Student: The target is a nuclear transport factor 2 family protein from a Gammaproteobacteria bacterium.

Target sequence: MSDAQDIKNTIKLYFDSMFESDPDKARAAFHREAKITGYTADGLIEMTVIEFAGFIASQPSAKAAGAEPFLETVWLNIAGDTAVALIRDDYIGNRYLDTLSLLKCENKWLIYNKLFHIEGPAK

Starting binder: MEEALRFLERYYREAVRTGGRADDPDVVRAARQTKAAVDGDPRLFGTGVHYLVFLASFSLNEGDLRSFRDYARRAIRAARPHIRAARAQ

Modelled complex:
Amino acid sequence: MSDAQDIKNTIKLYFDSMFESDPDKARAAFHREAKITGYTADGLIEMTVIEFAGFIASQPSAKAAGAEPFLETVWLNIAGDTAVALIRDDYIGNRYLDTLSLLKCENKWLIYNKLFHIEGPAK
Amino acid sequence: MEEALRFLERYYREAVRTGGRADDPDVVRAARQTKAAVDGDPRLFGTGVHYLVFLASFSLNEGDLRSFRDYARRAIRAARPHIRAARAQ
């Protein structure tokens, strides 16, 4: 399987963690030292993977509620064992534009950093 | 809704008054009411309140009252304009 497909699978796993409220999928998609960082109207938010997985577990499941999933890969750039992806996805009522950095660790692509930007409401 | 803001302010007050006792019955009740009110208000999506309430509770459960106070105060600030602001559009 190509690196591009493996990265897309990791991004899908990350999205599924949020859509299904499944913290185990988040922990599987992220490098353990990863950070999830971005601005809200109030200011900067930064979470560890442990905090982000906990947040995911605390939210009602969008899948169980019958919500329409939305995940789009805008572009992907791969440089050896590193990659950067720009994705758009819906979560907790918002449309996010996320910049993801990824590392290939022991033949698995893991998200190393998520920089999120809230574009506006979902839909 | 104003319920989220009212419960947030109560949560802050109860946690501070008890010296950060996450297991105090009044603190537990305020945390539960706050989460329910925040999760039930779609107008708070995008404001950061969901993240901030979670991080406040996470900090309190780890015994970190200072971080709790910071996150809770930020959550109150973020909720206040959104709940009371009239929509321009």

Tutor: Every structure and change in binding here is predicted rather than measured.

Student: The first candidate makes the binder mutations F54→E and A78→V. F54 rests against target E51, G54, F55 and S58, while A78 grazes target D42. What happens?

Tutor: It ranks far below the start, which remains the incumbent, our best design so far. No reliable pose emerges. Replacing an aromatic ring with an acid beside target E51 may be costly, though neither mutation is isolated.

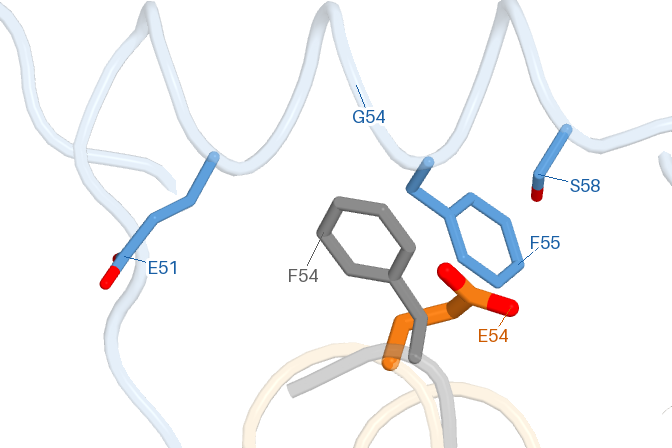
Binder F54→E beside target E51, G54, F55 and S58, with the old side chain gray, the new one orange and target residues blue. Dashes in these pictures mark polar contacts in a single prediction; the text counts only contacts that most of the models share.

Student: What about D39→E, Y51→E and R74→V? D39 skims target S58, Q59 and P60. Y51 nestles among target I45, M47, F55 and I92 and hydrogen-bonds to Y96. R74 salt-bridges target D42 and hydrogen-bonds to L44's backbone.

Tutor: Computed binding goes down sharply, so the incumbent stays. The binder cannot be placed confidently; burying a charge in Y51's greasy surroundings is one plausible cause.

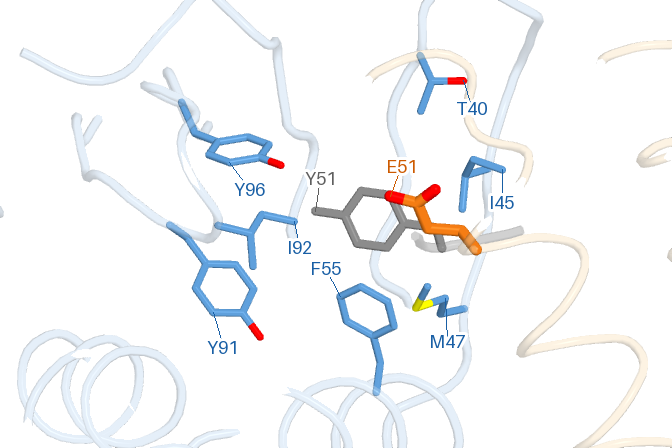
Binder Y51→E among target I45, M47, F55, I92 and Y96.

Student: Next come H50→T and F58→R in helix 3. H50 touches target F55, and F58 covers target I50 and E51.

Tutor: This scores below the incumbent and is dropped. T50 still meets target F55, but R58 retains only target E51. Losing hydrophobic contact with target I50 may outweigh any charge attraction.

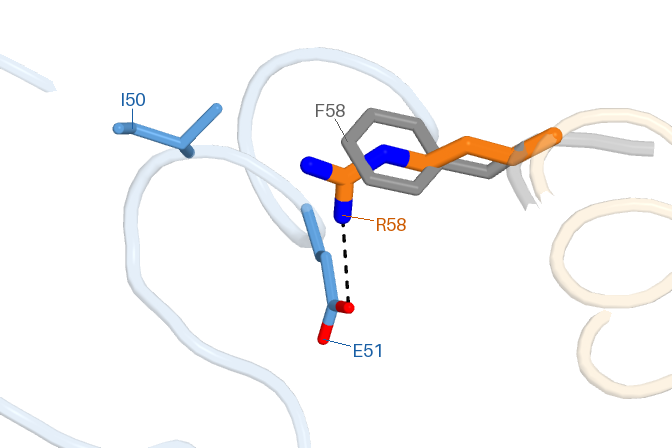
Binder F58→R beside target I50 and E51.

Student: And T47→S with D70→Y? Loop residue T47 brushes target T40, A41 and D42; D70, in helix 4, has no lasting contact.

Tutor: The pair ranks higher and becomes the incumbent. Backbone hydrogen bonds form from S47 to target D42 and from binder G46 to target A41, while Y70 stays off the interface. Unbranched serine perhaps lets the loop settle closer, though either mutation could contribute.

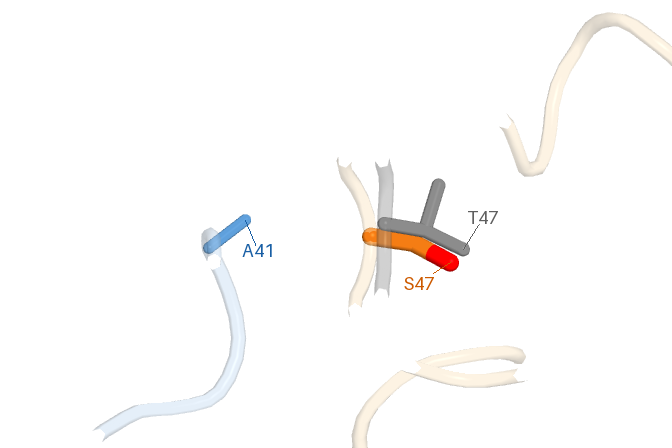
Binder T47→S near target A41.

Student: How do F54→I and R74→Q fare? F54 lies on target E51, G54 and F55, and R74 holds target D42 and L44.

Tutor: They are expected to reduce affinity greatly and are discarded. There is no trustworthy pose. Isoleucine may substitute poorly for a flat ring over the target's glycine, and glutamine cannot form a salt bridge.

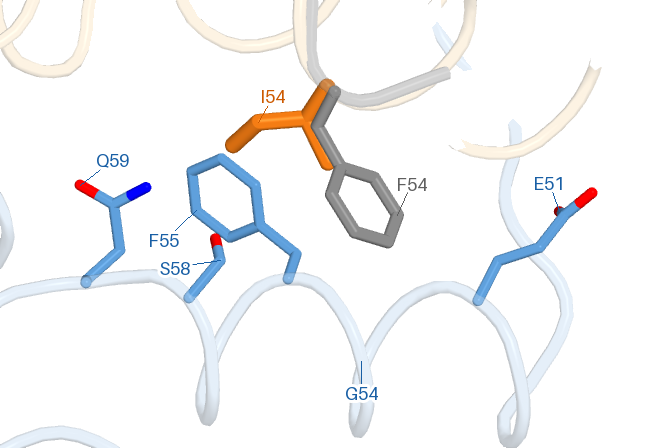
Binder F54→I, overlaid on the earlier pose, near target E51, G54 and F55.

Student: What of D39→E with F45→L? D39, in helix 2, just reaches target Q59 and P60; loop residue F45 contacts target G93.

Tutor: Computed binding is about unchanged, and the incumbent stands. E39 hydrogen-bonds to target Q59. The loop trades backbone bonds: L45 and S47 now engage target N94 and A41 in place of binder G46, and S47 releases target D42. Gains and losses may cancel.

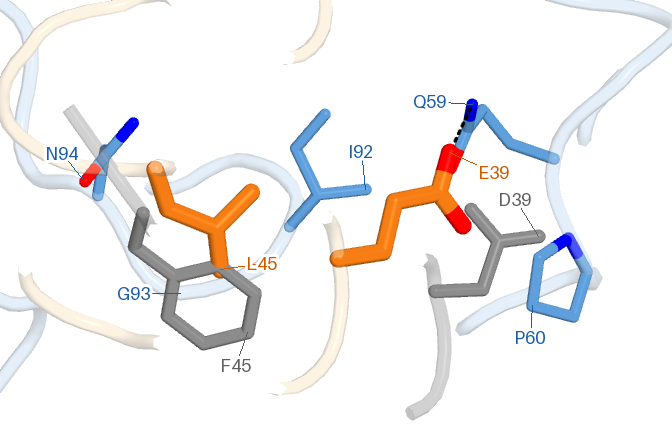
Binder F45→L and D39→E with target Q59, P60, I92, G93 and N94.

Student: Suppose D39→E comes with R10→D and H82→R. D39 skims target Q59 and P60, while neither R10, in helix 1, nor H82, in helix 4, has a steady partner.

Tutor: Computed binding goes up, and all three are carried forward. R82 salt-bridges target D42, which also gains backbone hydrogen bonds from binder G48 and V49. Binder E39 and H50 both hydrogen-bond to target Q59. This polar network probably outweighs the contacts lost with target A41, S58 and G93, but no single mutation can be credited.

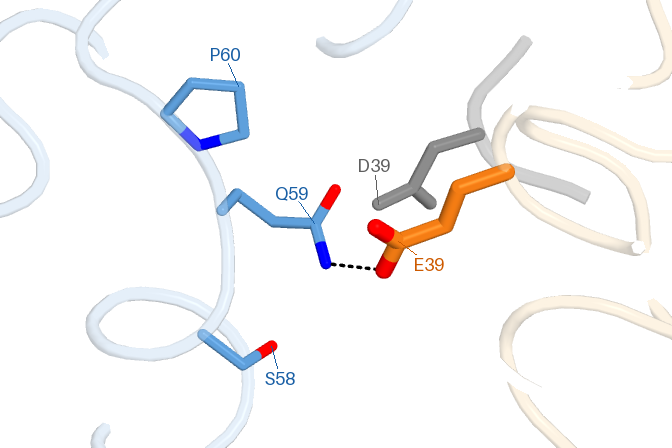
Binder D39→E near target S58, Q59 and P60.

Student: Then consider E39→D, S47→T and R82→H. E39 bonds to target Q59, S47 now only grazes target D42, and R82 pairs with that same aspartate.

Tutor: These reversions rank lower and are set aside. The bonds from binder E39 and H50 to target Q59 vanish, as do those from binder G48, V49 and R82 to target D42. Aspartate and histidine seem too short, and histidine is mostly uncharged.

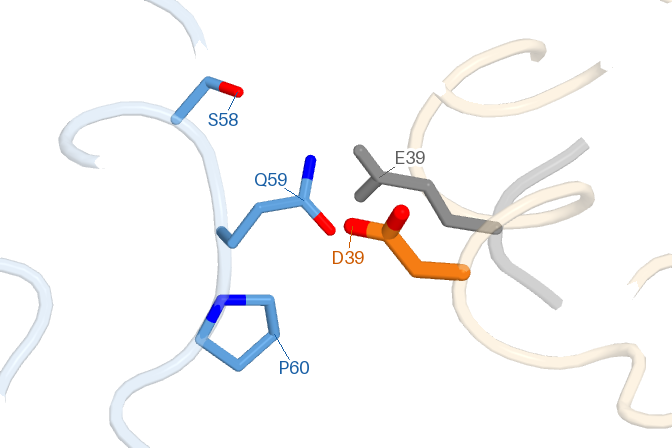
Binder E39→D near target S58, Q59 and P60.

Student: What about K35→R and F45→L? K35, in helix 2, hydrogen-bonds to target S58's backbone, and F45 now leans on target I92.

Tutor: The candidate scores far below the incumbent. R35 keeps the bond, but L45 takes over target N94 from binder G46, and binder G48 and V49 release target D42. Leucine was tolerated earlier alongside D39→E, so a loop shift may cost more once those D42 bonds exist. R35 could also be responsible.

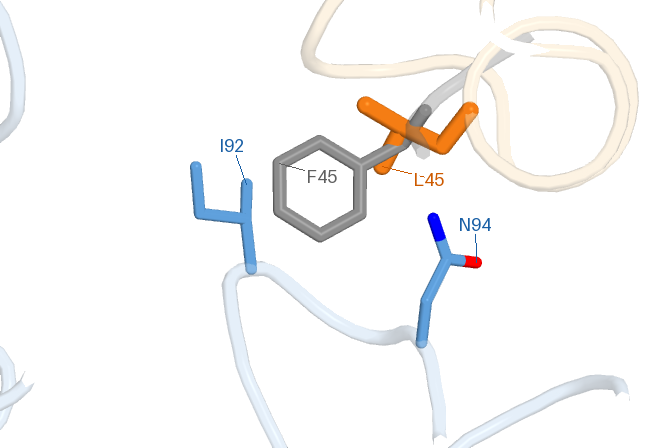
Binder F45→L near target I92 and N94, with the old binder overlaid on the new pose.

Student: Next are E39→F, N61→D and R82→Y. E39 engages target Q59, R82 engages target D42, and N61, in helix 3, has no stable contact.

Tutor: A large reduction in affinity is expected, so none is kept. F39 lies against target S58 and Q59 without the hydrogen bond, and D61 and Y82 find no partner. Target D42 loses its bonds to binder residues 48, 49 and 82, again suggesting that this network matters.

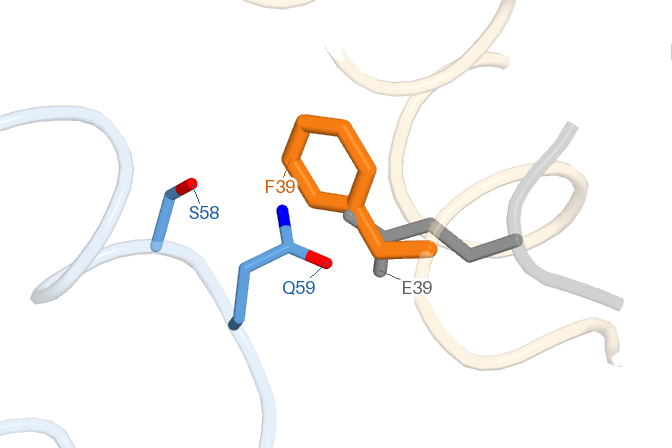
Binder E39→F beside target S58 and Q59.

Student: And L55→F with A78→L? L55, in helix 3, meets target M47 and E51; A78, in helix 4, sits against target D42.

Tutor: That ranks much lower, leaving the incumbent in place. F55 additionally reaches target I45, but binder L52 loses it, and binder R74 loses its bond to target L44. The extra bulk probably displaces neighbors that already fit.

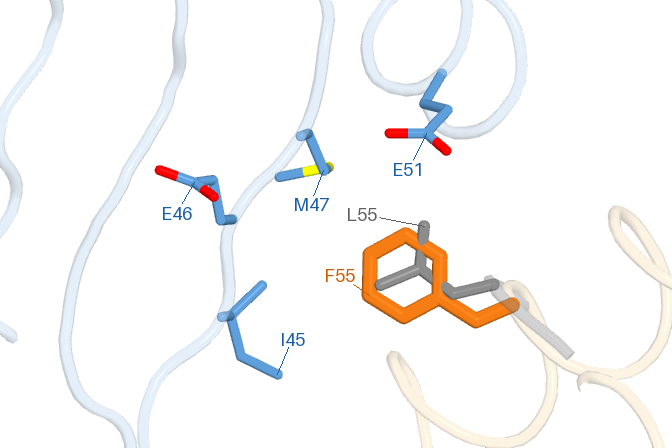
Binder L55→F with target I45, E46, M47 and E51.

Student: How about V49→K and R82→Y? Both old residues hold target D42, V49 through its backbone and R82 through its charge.

Tutor: Computed binding falls steeply, and both are rejected. Without a dependable pose the cause is uncertain, but tyrosine cannot keep the salt bridge, and lysine might disturb the start of helix 3.

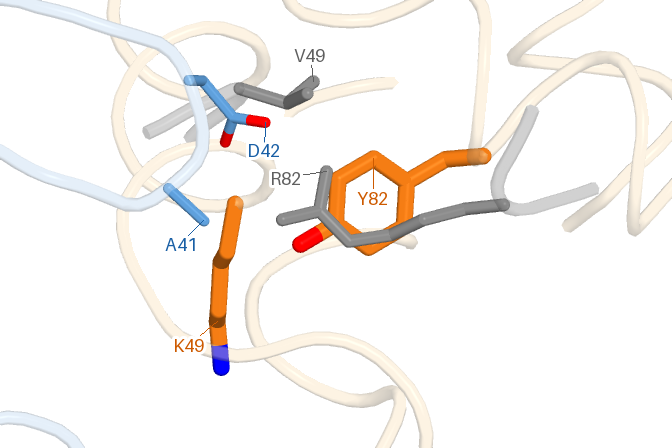
Binder R82→Y and V49→K, overlaid on the earlier pose, near target A41 and D42.

Student: Now E39→Q, Y51→E and R74→Y. E39 bonds to target Q59, Y51 fills the patch around target I45 and M47, and R74 bonds to the backbones of target D42 and L44.

Tutor: It scores far lower and is dropped, with no convincing placement. Both candidates that put an acid at binder position 51 also replace R74, so those effects cannot be separated.

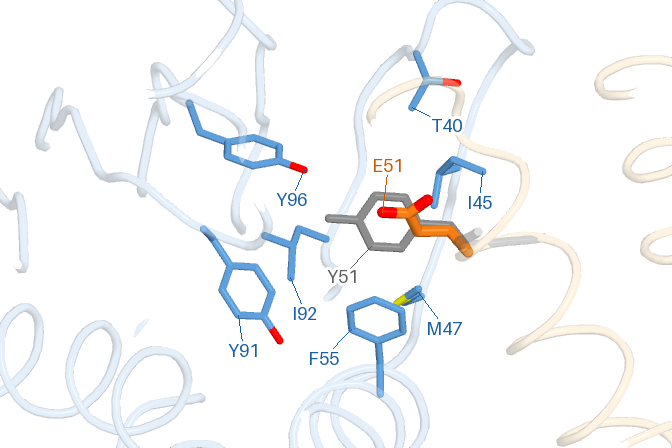
Binder Y51→E, overlaid on the earlier pose, among target I45, M47, F55, I92 and Y96.

Student: What do S47→H, G48→L and L55→M do? S47 brushes target D42, G48's backbone bonds to it, and L55 contacts target M47 and E51.

Tutor: They are expected to reduce affinity substantially, so the incumbent holds. The pose is unresolved. My inference is that larger side chains crowd the turn into helix 3, where the backbone approaches target D42.

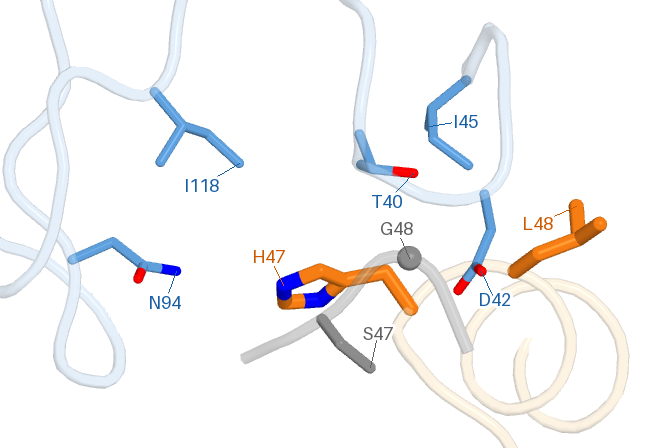
Binder G48→L and S47→H near target T40, D42, I45, N94 and I118.

Student: Take R32→E in helix 2 and A79→L in helix 4. Neither old residue touches the target consistently.

Tutor: This scores above the incumbent and replaces it. Neither new residue makes steady contact, and binder R74 loses its bond to target D42's backbone, so the contacts do not explain the gain. An effect on the binder's own fold is conceivable.

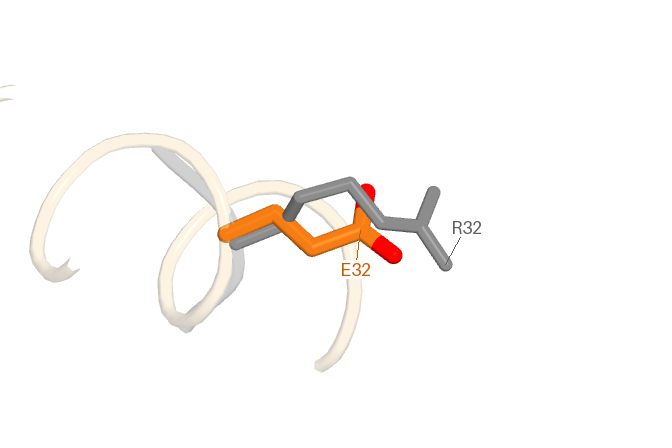
Binder R32→E, with no target residue close enough to draw.

Student: And Y51→F with F54→Y? Y51 occupies its hydrophobic patch and bonds to target Y96; F54 covers target G54, F55 and S58.

Tutor: The candidate ranks about level, so the incumbent stays. F51 loses the hydrogen bond but keeps the packing and adds target T40. Y54 hydrogen-bonds to the backbones of target E51 and F55. The rings appear to matter more than the hydroxyls, although opposing effects could cancel.

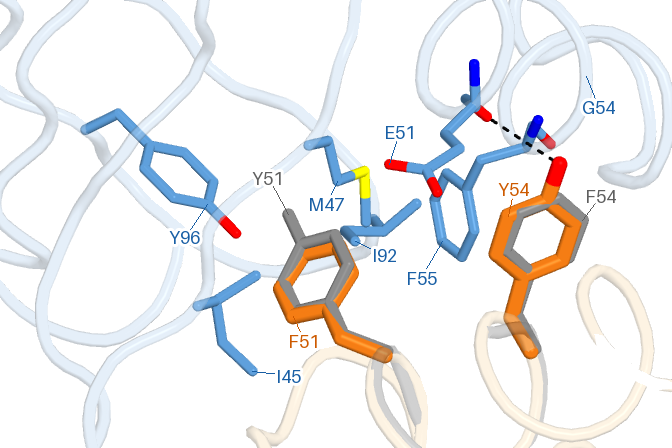
Binder Y51→F and F54→Y among target I45, M47, E51, G54, F55, I92 and Y96.

Student: What about G48→Y and F54→K? G48's backbone bonds to target D42, and F54 rests on target G54, F55 and S58.

Tutor: Computed binding goes far down, and neither is retained. No clear pose is found. Tyrosine may not fit where glycine sits, and lysine lacks the flat face that phenylalanine and tyrosine offer at binder position 54.

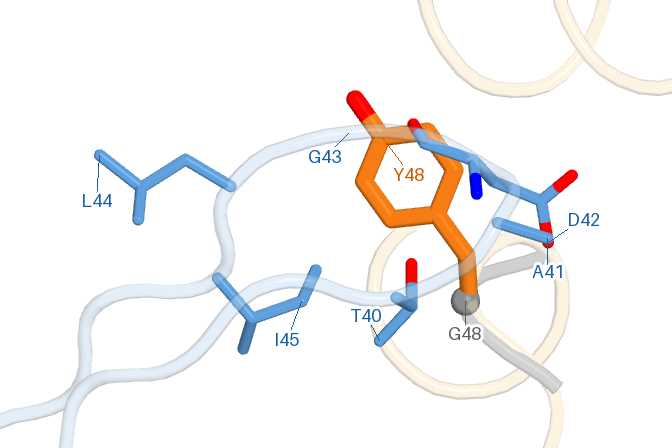
Binder G48→Y, overlaid on the earlier pose, beside target T40 through I45.

Student: How do R21→K, in a loop, and I76→M, in helix 4, compare? Neither position has a regular target contact.

Tutor: Predicted affinity is essentially the same, and the incumbent remains. Both new residues also stay off the interface, which fits conservative changes having little effect.

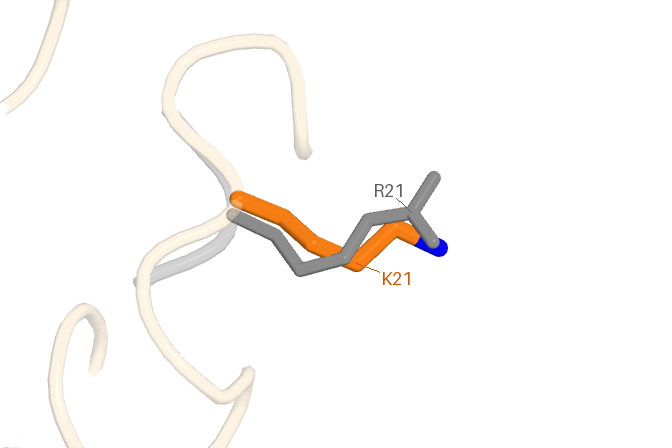
Binder R21→K, with no target residue near enough to show.

Student: Which design is best overall?

Tutor: The one carrying R10→D, R32→E, D39→E, T47→S, D70→Y, A79→L and H82→R. It ranks far above the start, with a confidently predicted interface.

Final binder: MEEALRFLEDYYREAVRTGGRADDPDVVRAAEQTKAAVEGDPRLFGSGVHYLVFLASFSLNEGDLRSFRYYARRAIRALRPRIRAARAQ

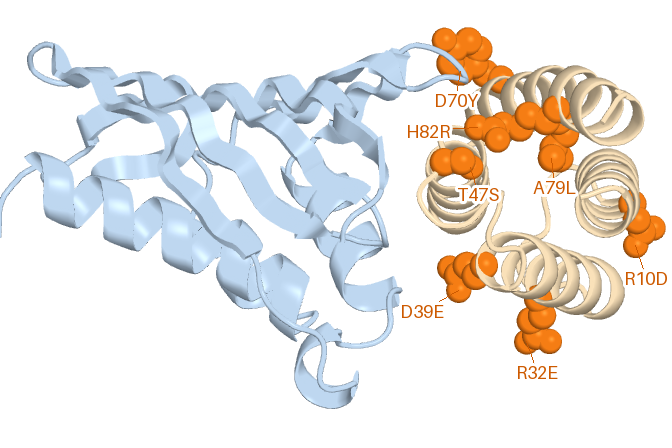
The final complex, with the target pale blue, the binder pale orange and side chains that differ from the start as orange spheres.

Student: So what does this target want from a binder?

Tutor: The predictions favor a hydrophobic face on helix 3. That means an aromatic ring at binder position 51 against target I45, M47, F55 and I92, and another at 54 over target G54 and F55. Binder L52, L55 and F58 extend that face across target I45, M47, I50 and E51.

Around it, they favor polar partners for target D42 and Q59. Target D42 takes a salt bridge from binder R82 and backbone bonds from binder G48 and V49, while target Q59 takes hydrogen bonds from binder E39 and H50. Binder R74 holds target L44's backbone, and binder F45 and G46 rest the loop against target I92 and N94.

They disfavor charges at binder positions 51, 54 and 58, extra bulk at 47, 48, 55 and 78, and replacing R74 or R82. Because every candidate combines mutations, each of these preferences remains an inference.